Interviewer: The target is a DUF6504 domain-containing protein from Propionibacteriales: MRRYDEPIEVRSERLDTPSGDDVGPAQFVWRRRLWKVLEVENRWFETADWWTRPGDDLLAEAEVWRVVAMAGRSSLPGVYDLAHTTTATGEPDWRLRAVLD

The starting binder is a nanobody, numbered sequentially rather than by an antibody scheme: QVQLQESGGGLVQPGGSLRLSCAASGFTVGDGLMSWVRQAPGEGREWVSAINRGGGKTYYADSVKGRFTIARDNVKNTLYLLMDSLKSDDTAVYYCARVDVSKNKSYGNAIWGQGTQVTVSS

A model of the two together, with the target as the first chain:
Amino acid sequence: MRRYDEPIEVRSERLDTPSGDDVGPAQFVWRRRLWKVLEVENRWFETADWWTRPGDDLLAEAEVWRVVAMAGRSSLPGVYDLAHTTTATGEPDWRLRAVLD
Amino acid sequence: QVQLQESGGGLVQPGGSLRLSCAASGFTVGDGLMSWVRQAPGEGREWVSAINRGGGKTYYADSVKGRFTIARDNVKNTLYLLMDSLKSDDTAVYYCARVDVSKNKSYGNAIWGQGTQVTVSS
């Protein structure tokens, strides 16, 4: 696993997830390439560590999507963690947070 | 040293079958997502199939769905590609591969074998 904190642009669609159908990341742009999500392996929520970020919302959560994705037919699929939070202005903020495998 | 070694290629007639093998050393094939990739003469690489860490999920390119089966033997530390109903369009060098996260490069790094030639001709 290699950790990142890079912004990505996400297009959401209805997807099959382990917990049933839900709206989630179907495609994302990372490092100027378009990535297609092949499968959602898992999805969970993480609470922000509020004692290390004074002034942040105490109940702030990140929604983490672990997905299999690839950037076109000439690339390899890999496993990625995509983190979804909301900015202070209420806008969605998506980040590529890890590359597994 | 991490290494991948493909074998099992050959010359077959259309409609024939082959089983490719990929022996891994320096890591366990079950520890990550493993792929098969092919490259036809004069063309770029084309991803063919993948199997996840647990082995419970398999993925296929549309061009090979229903004809190819990826499998893994963790005891032998070997990845397989079972190819049925072969067509001339399947002629290529076949490689096994995985994403290599050990380097400070982005998503494009991979560990590759040397490849095995599959030729489908009438």

Where do they meet?

Designer: All structures and outcomes here are computed, not measured. The site spans target strands and loops. The binder's CDR1 and framework W47 lie by target P77, and CDR2 faces acidic target E39 and nonpolar V68. CDR3 stretches from target L76 and D101 to target R33 and W35.

Interviewer: Which binds more tightly, the start or a variant with Y59R and A97F?

Designer: The start, by a wide predicted margin, so it remains our reference, the best design so far. Binder Y59 hydrogen-bonds to target E39, and A97 rests against target L76. Phenylalanine may crowd that spot, but the variant has no reliable pose to check.

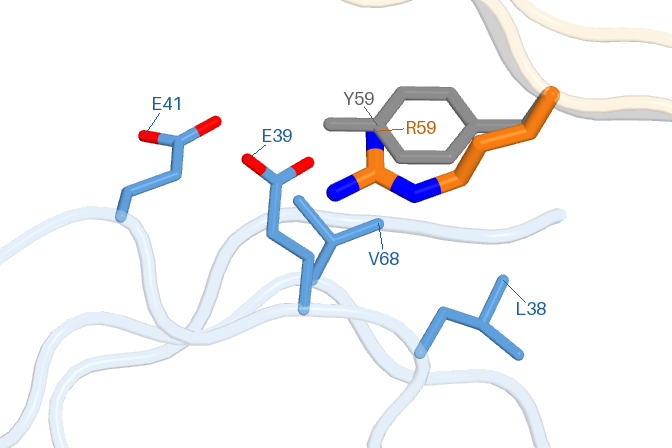
Y59R overlaid on the earlier pose near target E39 and V68, with the old side chain gray, the new orange and target residues blue. In every panel, a dashed line is a polar contact in that particular model; the text follows the consensus of the predictions, so the two can differ.

Interviewer: After R98F and Y107P, does binding go down?

Designer: Yes, predicted binding drops sharply. Binder Y107 lies against target R33 and W35, while R98 only grazes the target. Proline probably cannot replace that aromatic surface, though the variant's placement is uncertain.

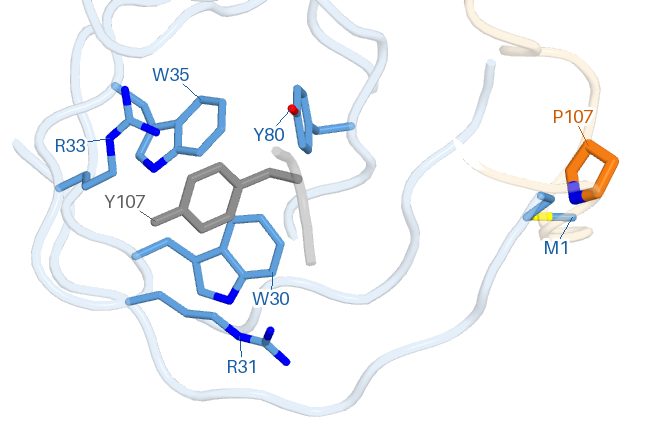
Y107P overlaid on the earlier pose, near target R33 and W35.

Interviewer: Would N52T with K103R bind less well than the reference?

Designer: No, about as well in the prediction, so neither is kept. Binder position 52 still just brushes target E41. R103 gains a backbone hydrogen bond to target R2, while binder L33 loses one to target D101, perhaps an even trade.

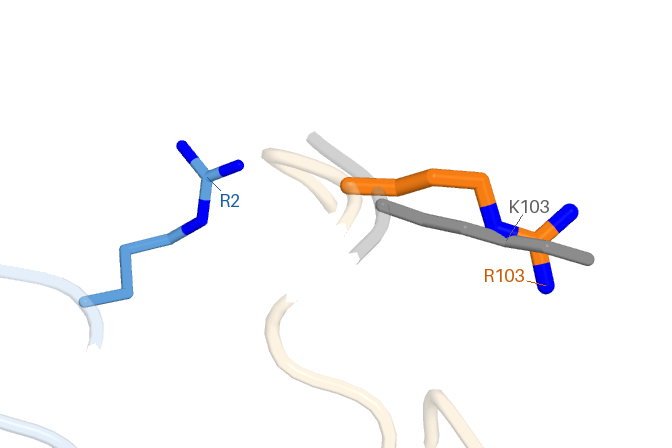
K103R beside target R2.

Interviewer: Do K105P and S106E reduce affinity?

Designer: No, they raise predicted affinity, and this becomes the reference. Both CDR3 positions previously had little contact. Now P105 meets target V99, while E106 lies against target W30 and W35, forms a salt bridge with target R31 and makes a backbone hydrogen bond to target R33. Either replacement could be responsible.

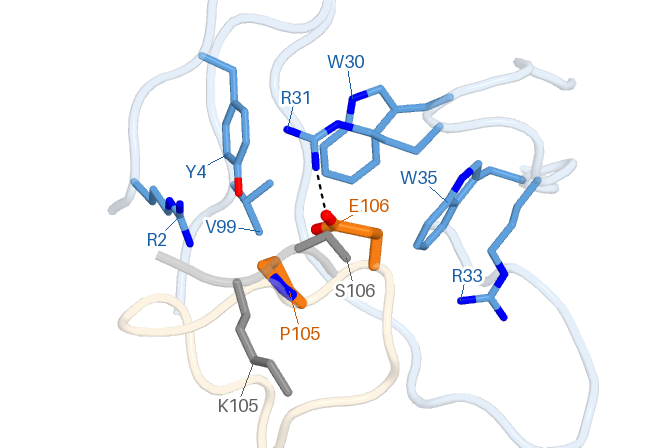
K105P and S106E near target W30, R31 and V99, with the old binder overlaid on the new pose.

Interviewer: Do G32Y and E106V make this a weaker binder?

Designer: It is predicted to be stronger, in fact, and both carry forward. In CDR1, Y32 covers target D101, which glycine hardly reached. V106 gives up the salt bridge but still touches target R31 and keeps the backbone bond to target R33, suggesting that the charge is dispensable.

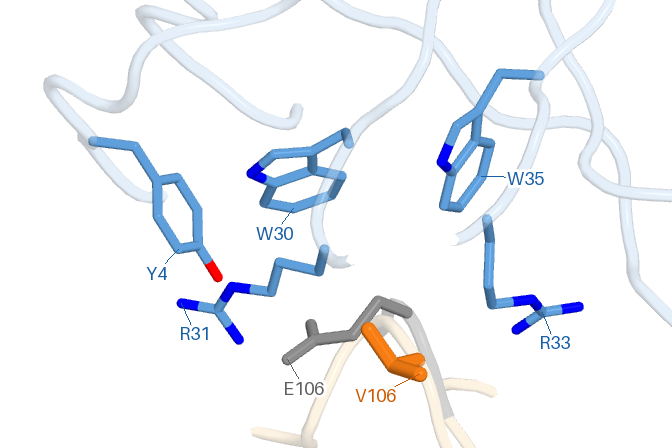
E106V beside target R31 and R33.

Interviewer: How do N104S and A110M alter the interaction?

Designer: The modelled interaction is greatly diminished. Binder N104 only skims target R31, whereas A110 sits against target L76. Methionine may be too long there, but no dependable pose confirms it.

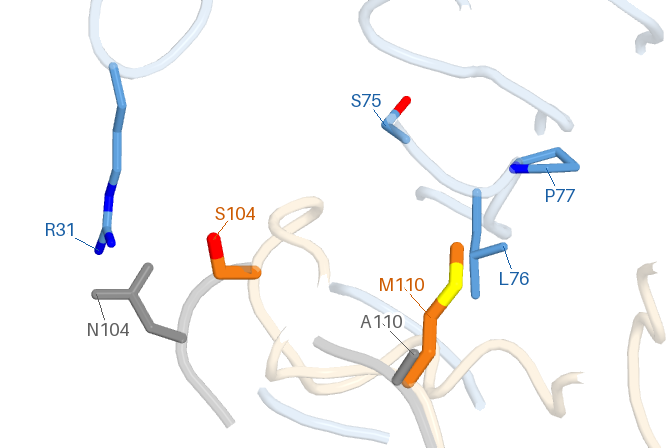
A110M and N104S overlaid on the earlier pose, near target L76 and R31.

Interviewer: Compare V99G plus V106K with the reference: which binds more tightly?

Designer: The reference, by far, in the prediction. The variant cannot be placed with confidence. Lysine would bring positive charge to where V106 meets target R31 and R33, and glycine at the lightly contacting binder position 99 might loosen CDR3.

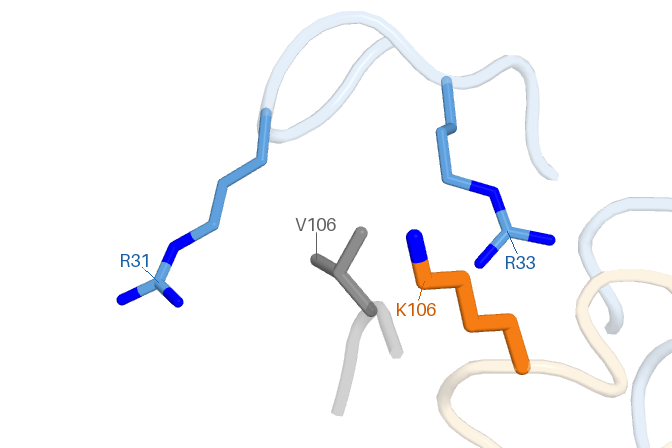
V106K overlaid on the earlier pose, near target R31 and R33.

Interviewer: With P105Y and A110W, does binding fall?

Designer: Yes, computed binding falls steeply, leaving no trustworthy pose. In the reference, P105 touches target W30 and A110 touches target L76. Large aromatic rings may not fit where these compact residues sit.

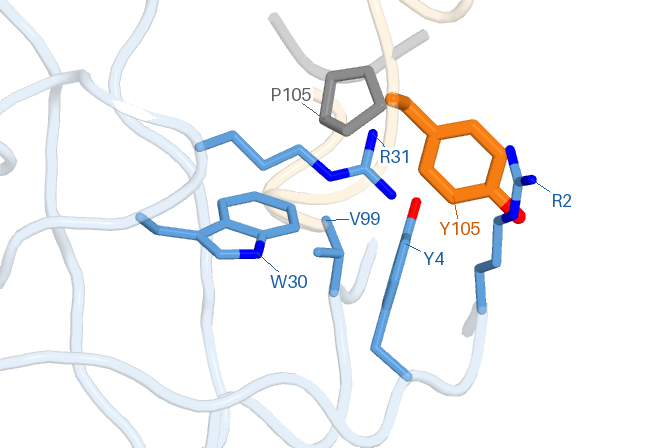
P105Y overlaid on the earlier pose, near target Y4 and W30.

Interviewer: Would K57R with V101G bind less well?

Designer: Yes, it is expected to bind far less well. Binder K57 leans on target E39, and V101 nestles among target R2, V99, L100 and D101. Arginine preserves the charge while glycine removes a side chain, so I suspect V101G, although the pose is unresolved.

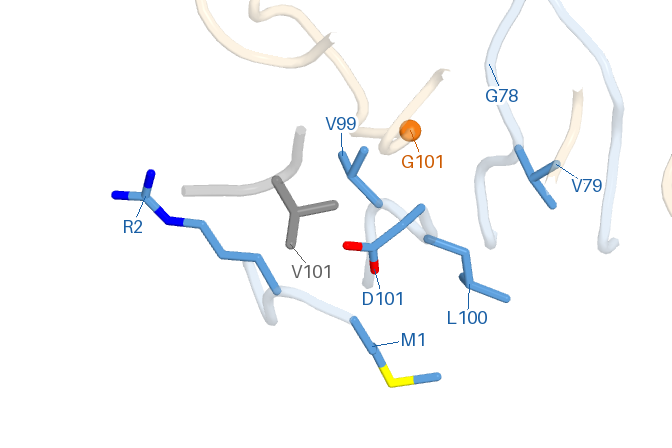
V101G overlaid on the earlier pose, near target R2, V99, L100 and D101.

Interviewer: Do R53L and V101E lower affinity?

Designer: Yes, predicted affinity is much lower. Binder R53 forms a salt bridge with target E41, whereas leucine finds no lasting contact. E101 gains a backbone bond to target R2 but loses valine's packing against target V99 and L100, and its charge may repel target D101.

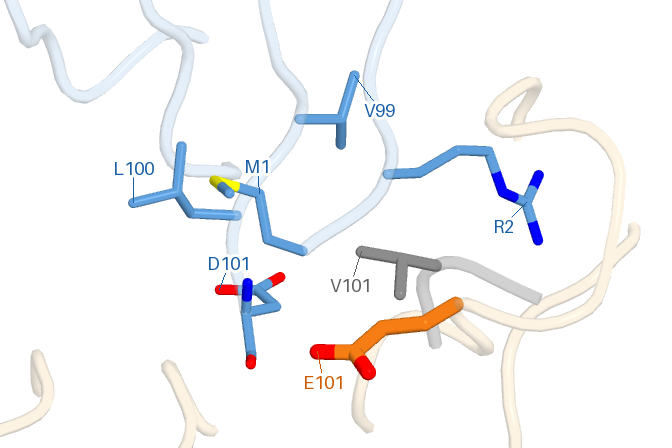
V101E beside target R2 and D101.

Interviewer: Is the binder weaker with G55R and Y59F?

Designer: No, it is predicted to be stronger, and this step becomes the reference. In CDR2, F59 loses tyrosine's hydrogen bond to target E39 but stays against target L38 and E39 and adds target V68. Packing may matter more than the hydroxyl. Binder position 55 has no consistent contact before or after, so contacts cannot explain any contribution from it.

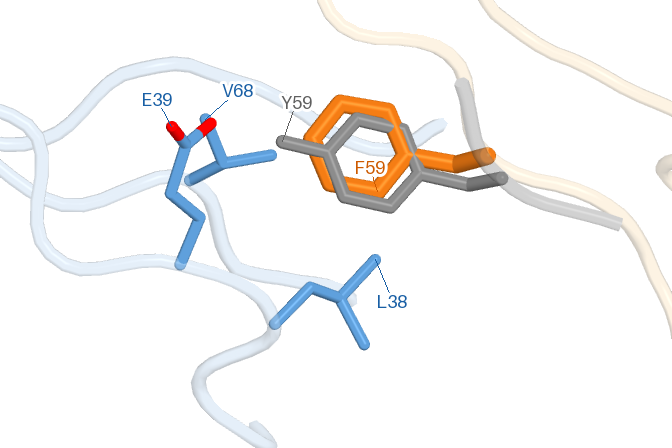
Y59F beside target L38, E39 and V68.

Interviewer: What do Y32N and N52K do to the interaction?

Designer: They greatly diminish it in the model. K52 replaces a hydrogen bond to target E41 with salt bridges to target E39 and E41. However, N32 scarcely reaches target D101, and binder L33 leaves target V68 and V79. The new charge pairs apparently cannot repay the lost packing.

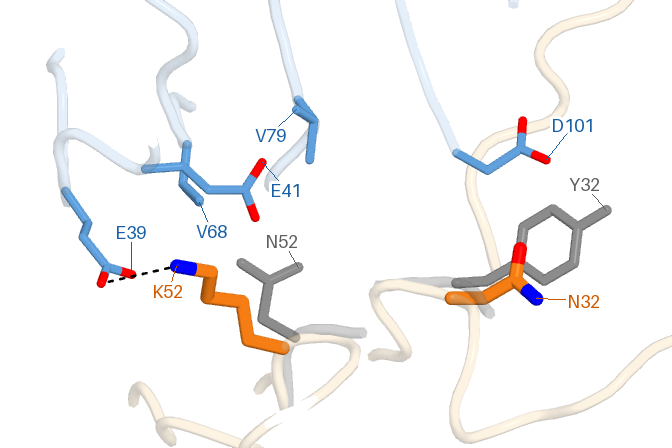
N52K and Y32N near target E39, E41 and D101.

Interviewer: Which binds more tightly, the reference or V99F with V101K?

Designer: The reference, by a large computed margin. Binder position 99 shifts from target D101 to target G78. K101 forms a salt bridge with target D101, but binder R98 loses its own, and valine's contacts with target V99 and L100 disappear. Even a complementary charge seems a poor substitute for that valine.

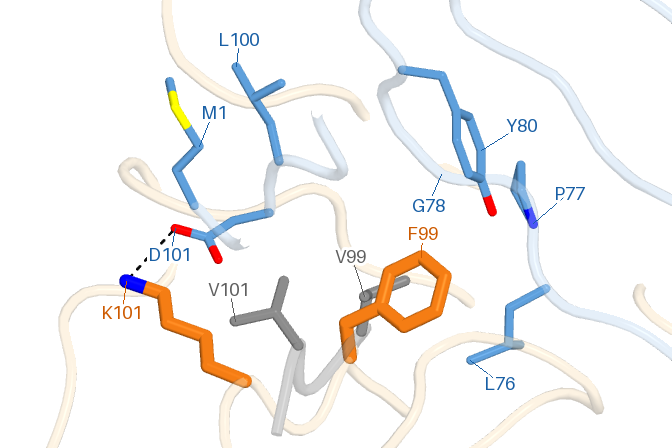
V101K and V99F near target G78, L100 and D101.

Interviewer: After P105W and A110L, does binding decline?

Designer: Yes, predicted binding declines severely, with no convincing pose. This again enlarges the residues facing target W30 and L76. Crowding is plausible, but I cannot assign it to either position.

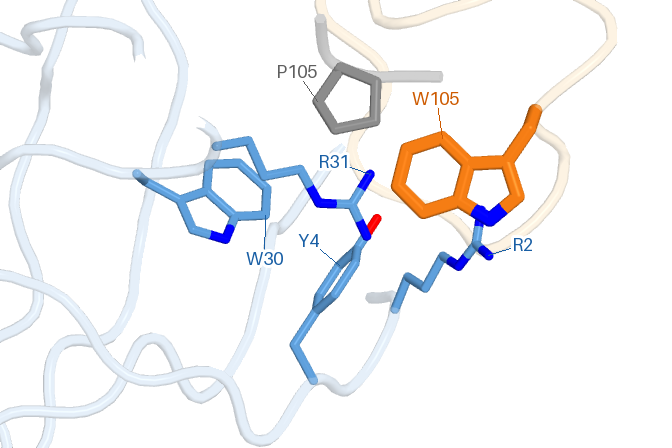
P105W overlaid on the earlier pose, near target Y4 and W30.

Interviewer: Would N52H with N104Q bind less well?

Designer: Yes, less well by prediction. H52 keeps the hydrogen bond to target E41 and reaches target V68, but binder L33 and R53 both lose target V79. The ring may displace its neighbours. Binder position 104 stays peripheral.

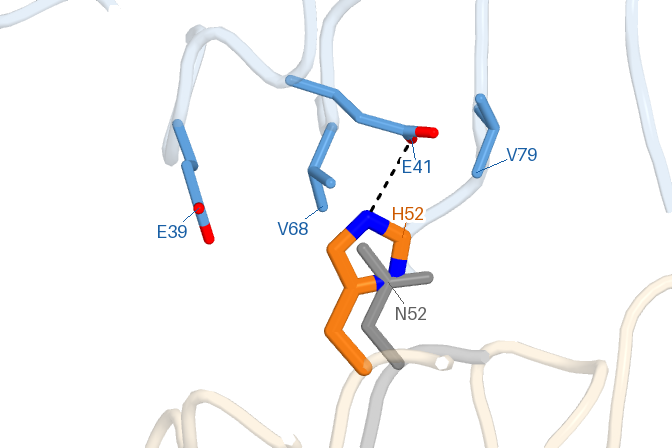
N52H near target E41, V68 and V79.

Interviewer: Do L33V and N52V reduce affinity?

Designer: Yes, they reduce modelled affinity. The shorter V33 retains target P77 but loses target V68 and V79. V52 touches target V68, yet its side chain cannot hydrogen-bond to target E41. Either loss could matter.

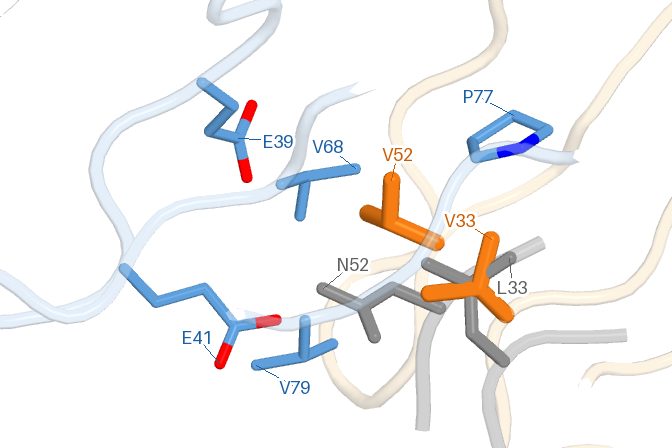
L33V and N52V near target E41, V68, P77 and V79.

Interviewer: Do L33I and F59Y make a weaker binder?

Designer: Yes, a weaker one in the prediction. I33 keeps leucine's partners and adds target G78, and Y59 regains its hydrogen bond to target E39, so local contacts do not explain it. Binder R98 does lose its salt bridge to target D101, which may contribute.

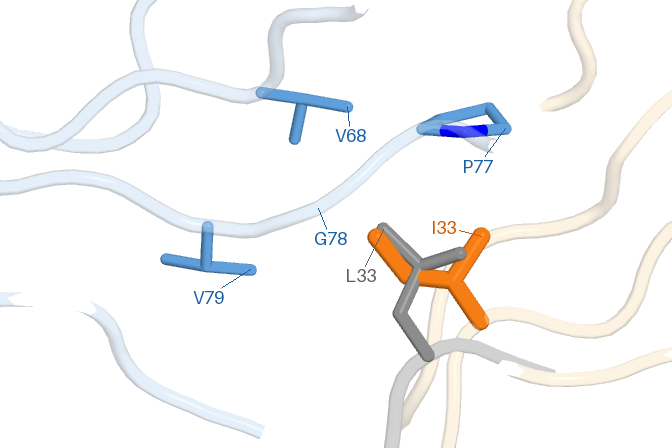
L33I beside target V68, P77, G78 and V79.

Interviewer: How do R53W and P105A change the interaction?

Designer: The predicted interaction is much diminished, and the pose is uncertain. Tryptophan cannot reproduce R53's salt bridge to target E41, and alanine may relax the loop where P105 meets target W30.

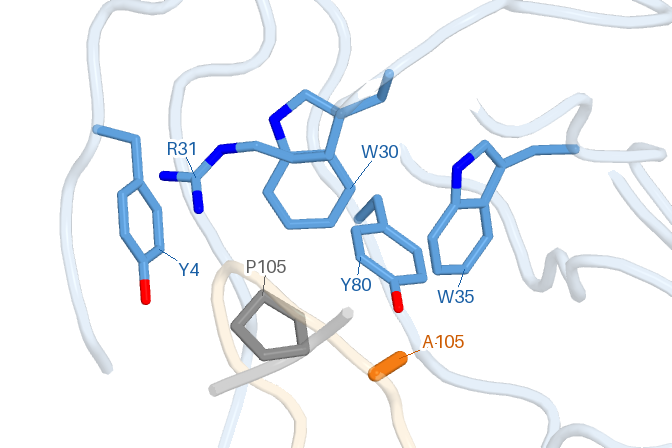
P105A near target W30, R31 and W35.

Interviewer: Which design ranks best overall?

Designer: The one carrying G32Y, G55R, Y59F, K105P and S106V, which is predicted to bind far better than the start: QVQLQESGGGLVQPGGSLRLSCAASGFTVGDYLMSWVRQAPGEGREWVSAINRGRGKTFYADSVKGRFTIARDNVKNTLYLLMDSLKSDDTAVYYCARVDVSKNPVYGNAIWGQGTQVTVSS

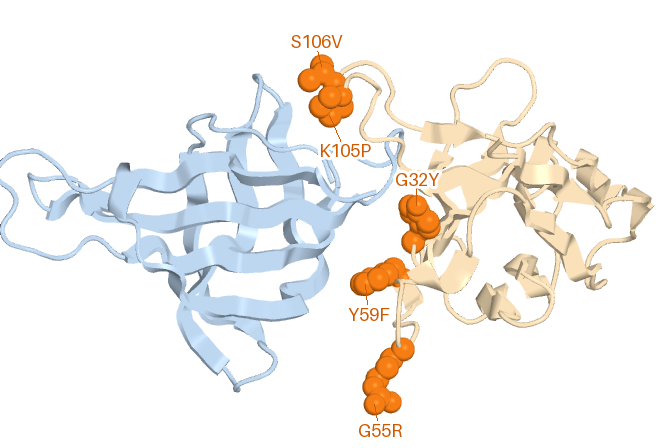
The final complex, with the target pale blue, the binder pale orange and side chains that differ from the start as orange spheres.

Interviewer: What does this target want from a binder?

Designer: Replacements come in pairs, so each single preference is an inference. The predictions favor well-fitted nonpolar contacts: leucine at 33 against target V68, P77 and V79, phenylalanine at 59 against target L38 and V68, and valine at 101 against the target's C-terminal residues. They also favor tyrosine at 32 over target D101, with compact P105 and V106 beside target W30 and R31. Binder W47, never varied, lies against target M70 and P77.

Polar support comes from binder N52 and R53 at target E41, and from binder R98 at target D101. The predictions disfavor bulk at binder positions 97 and 110, which face target L76, and at binder 105. They also disfavor glycine or charge at binder 101, lysine at 106 and losing the arginine at 53. Added salt bridges are not favored when they come at the cost of existing packing.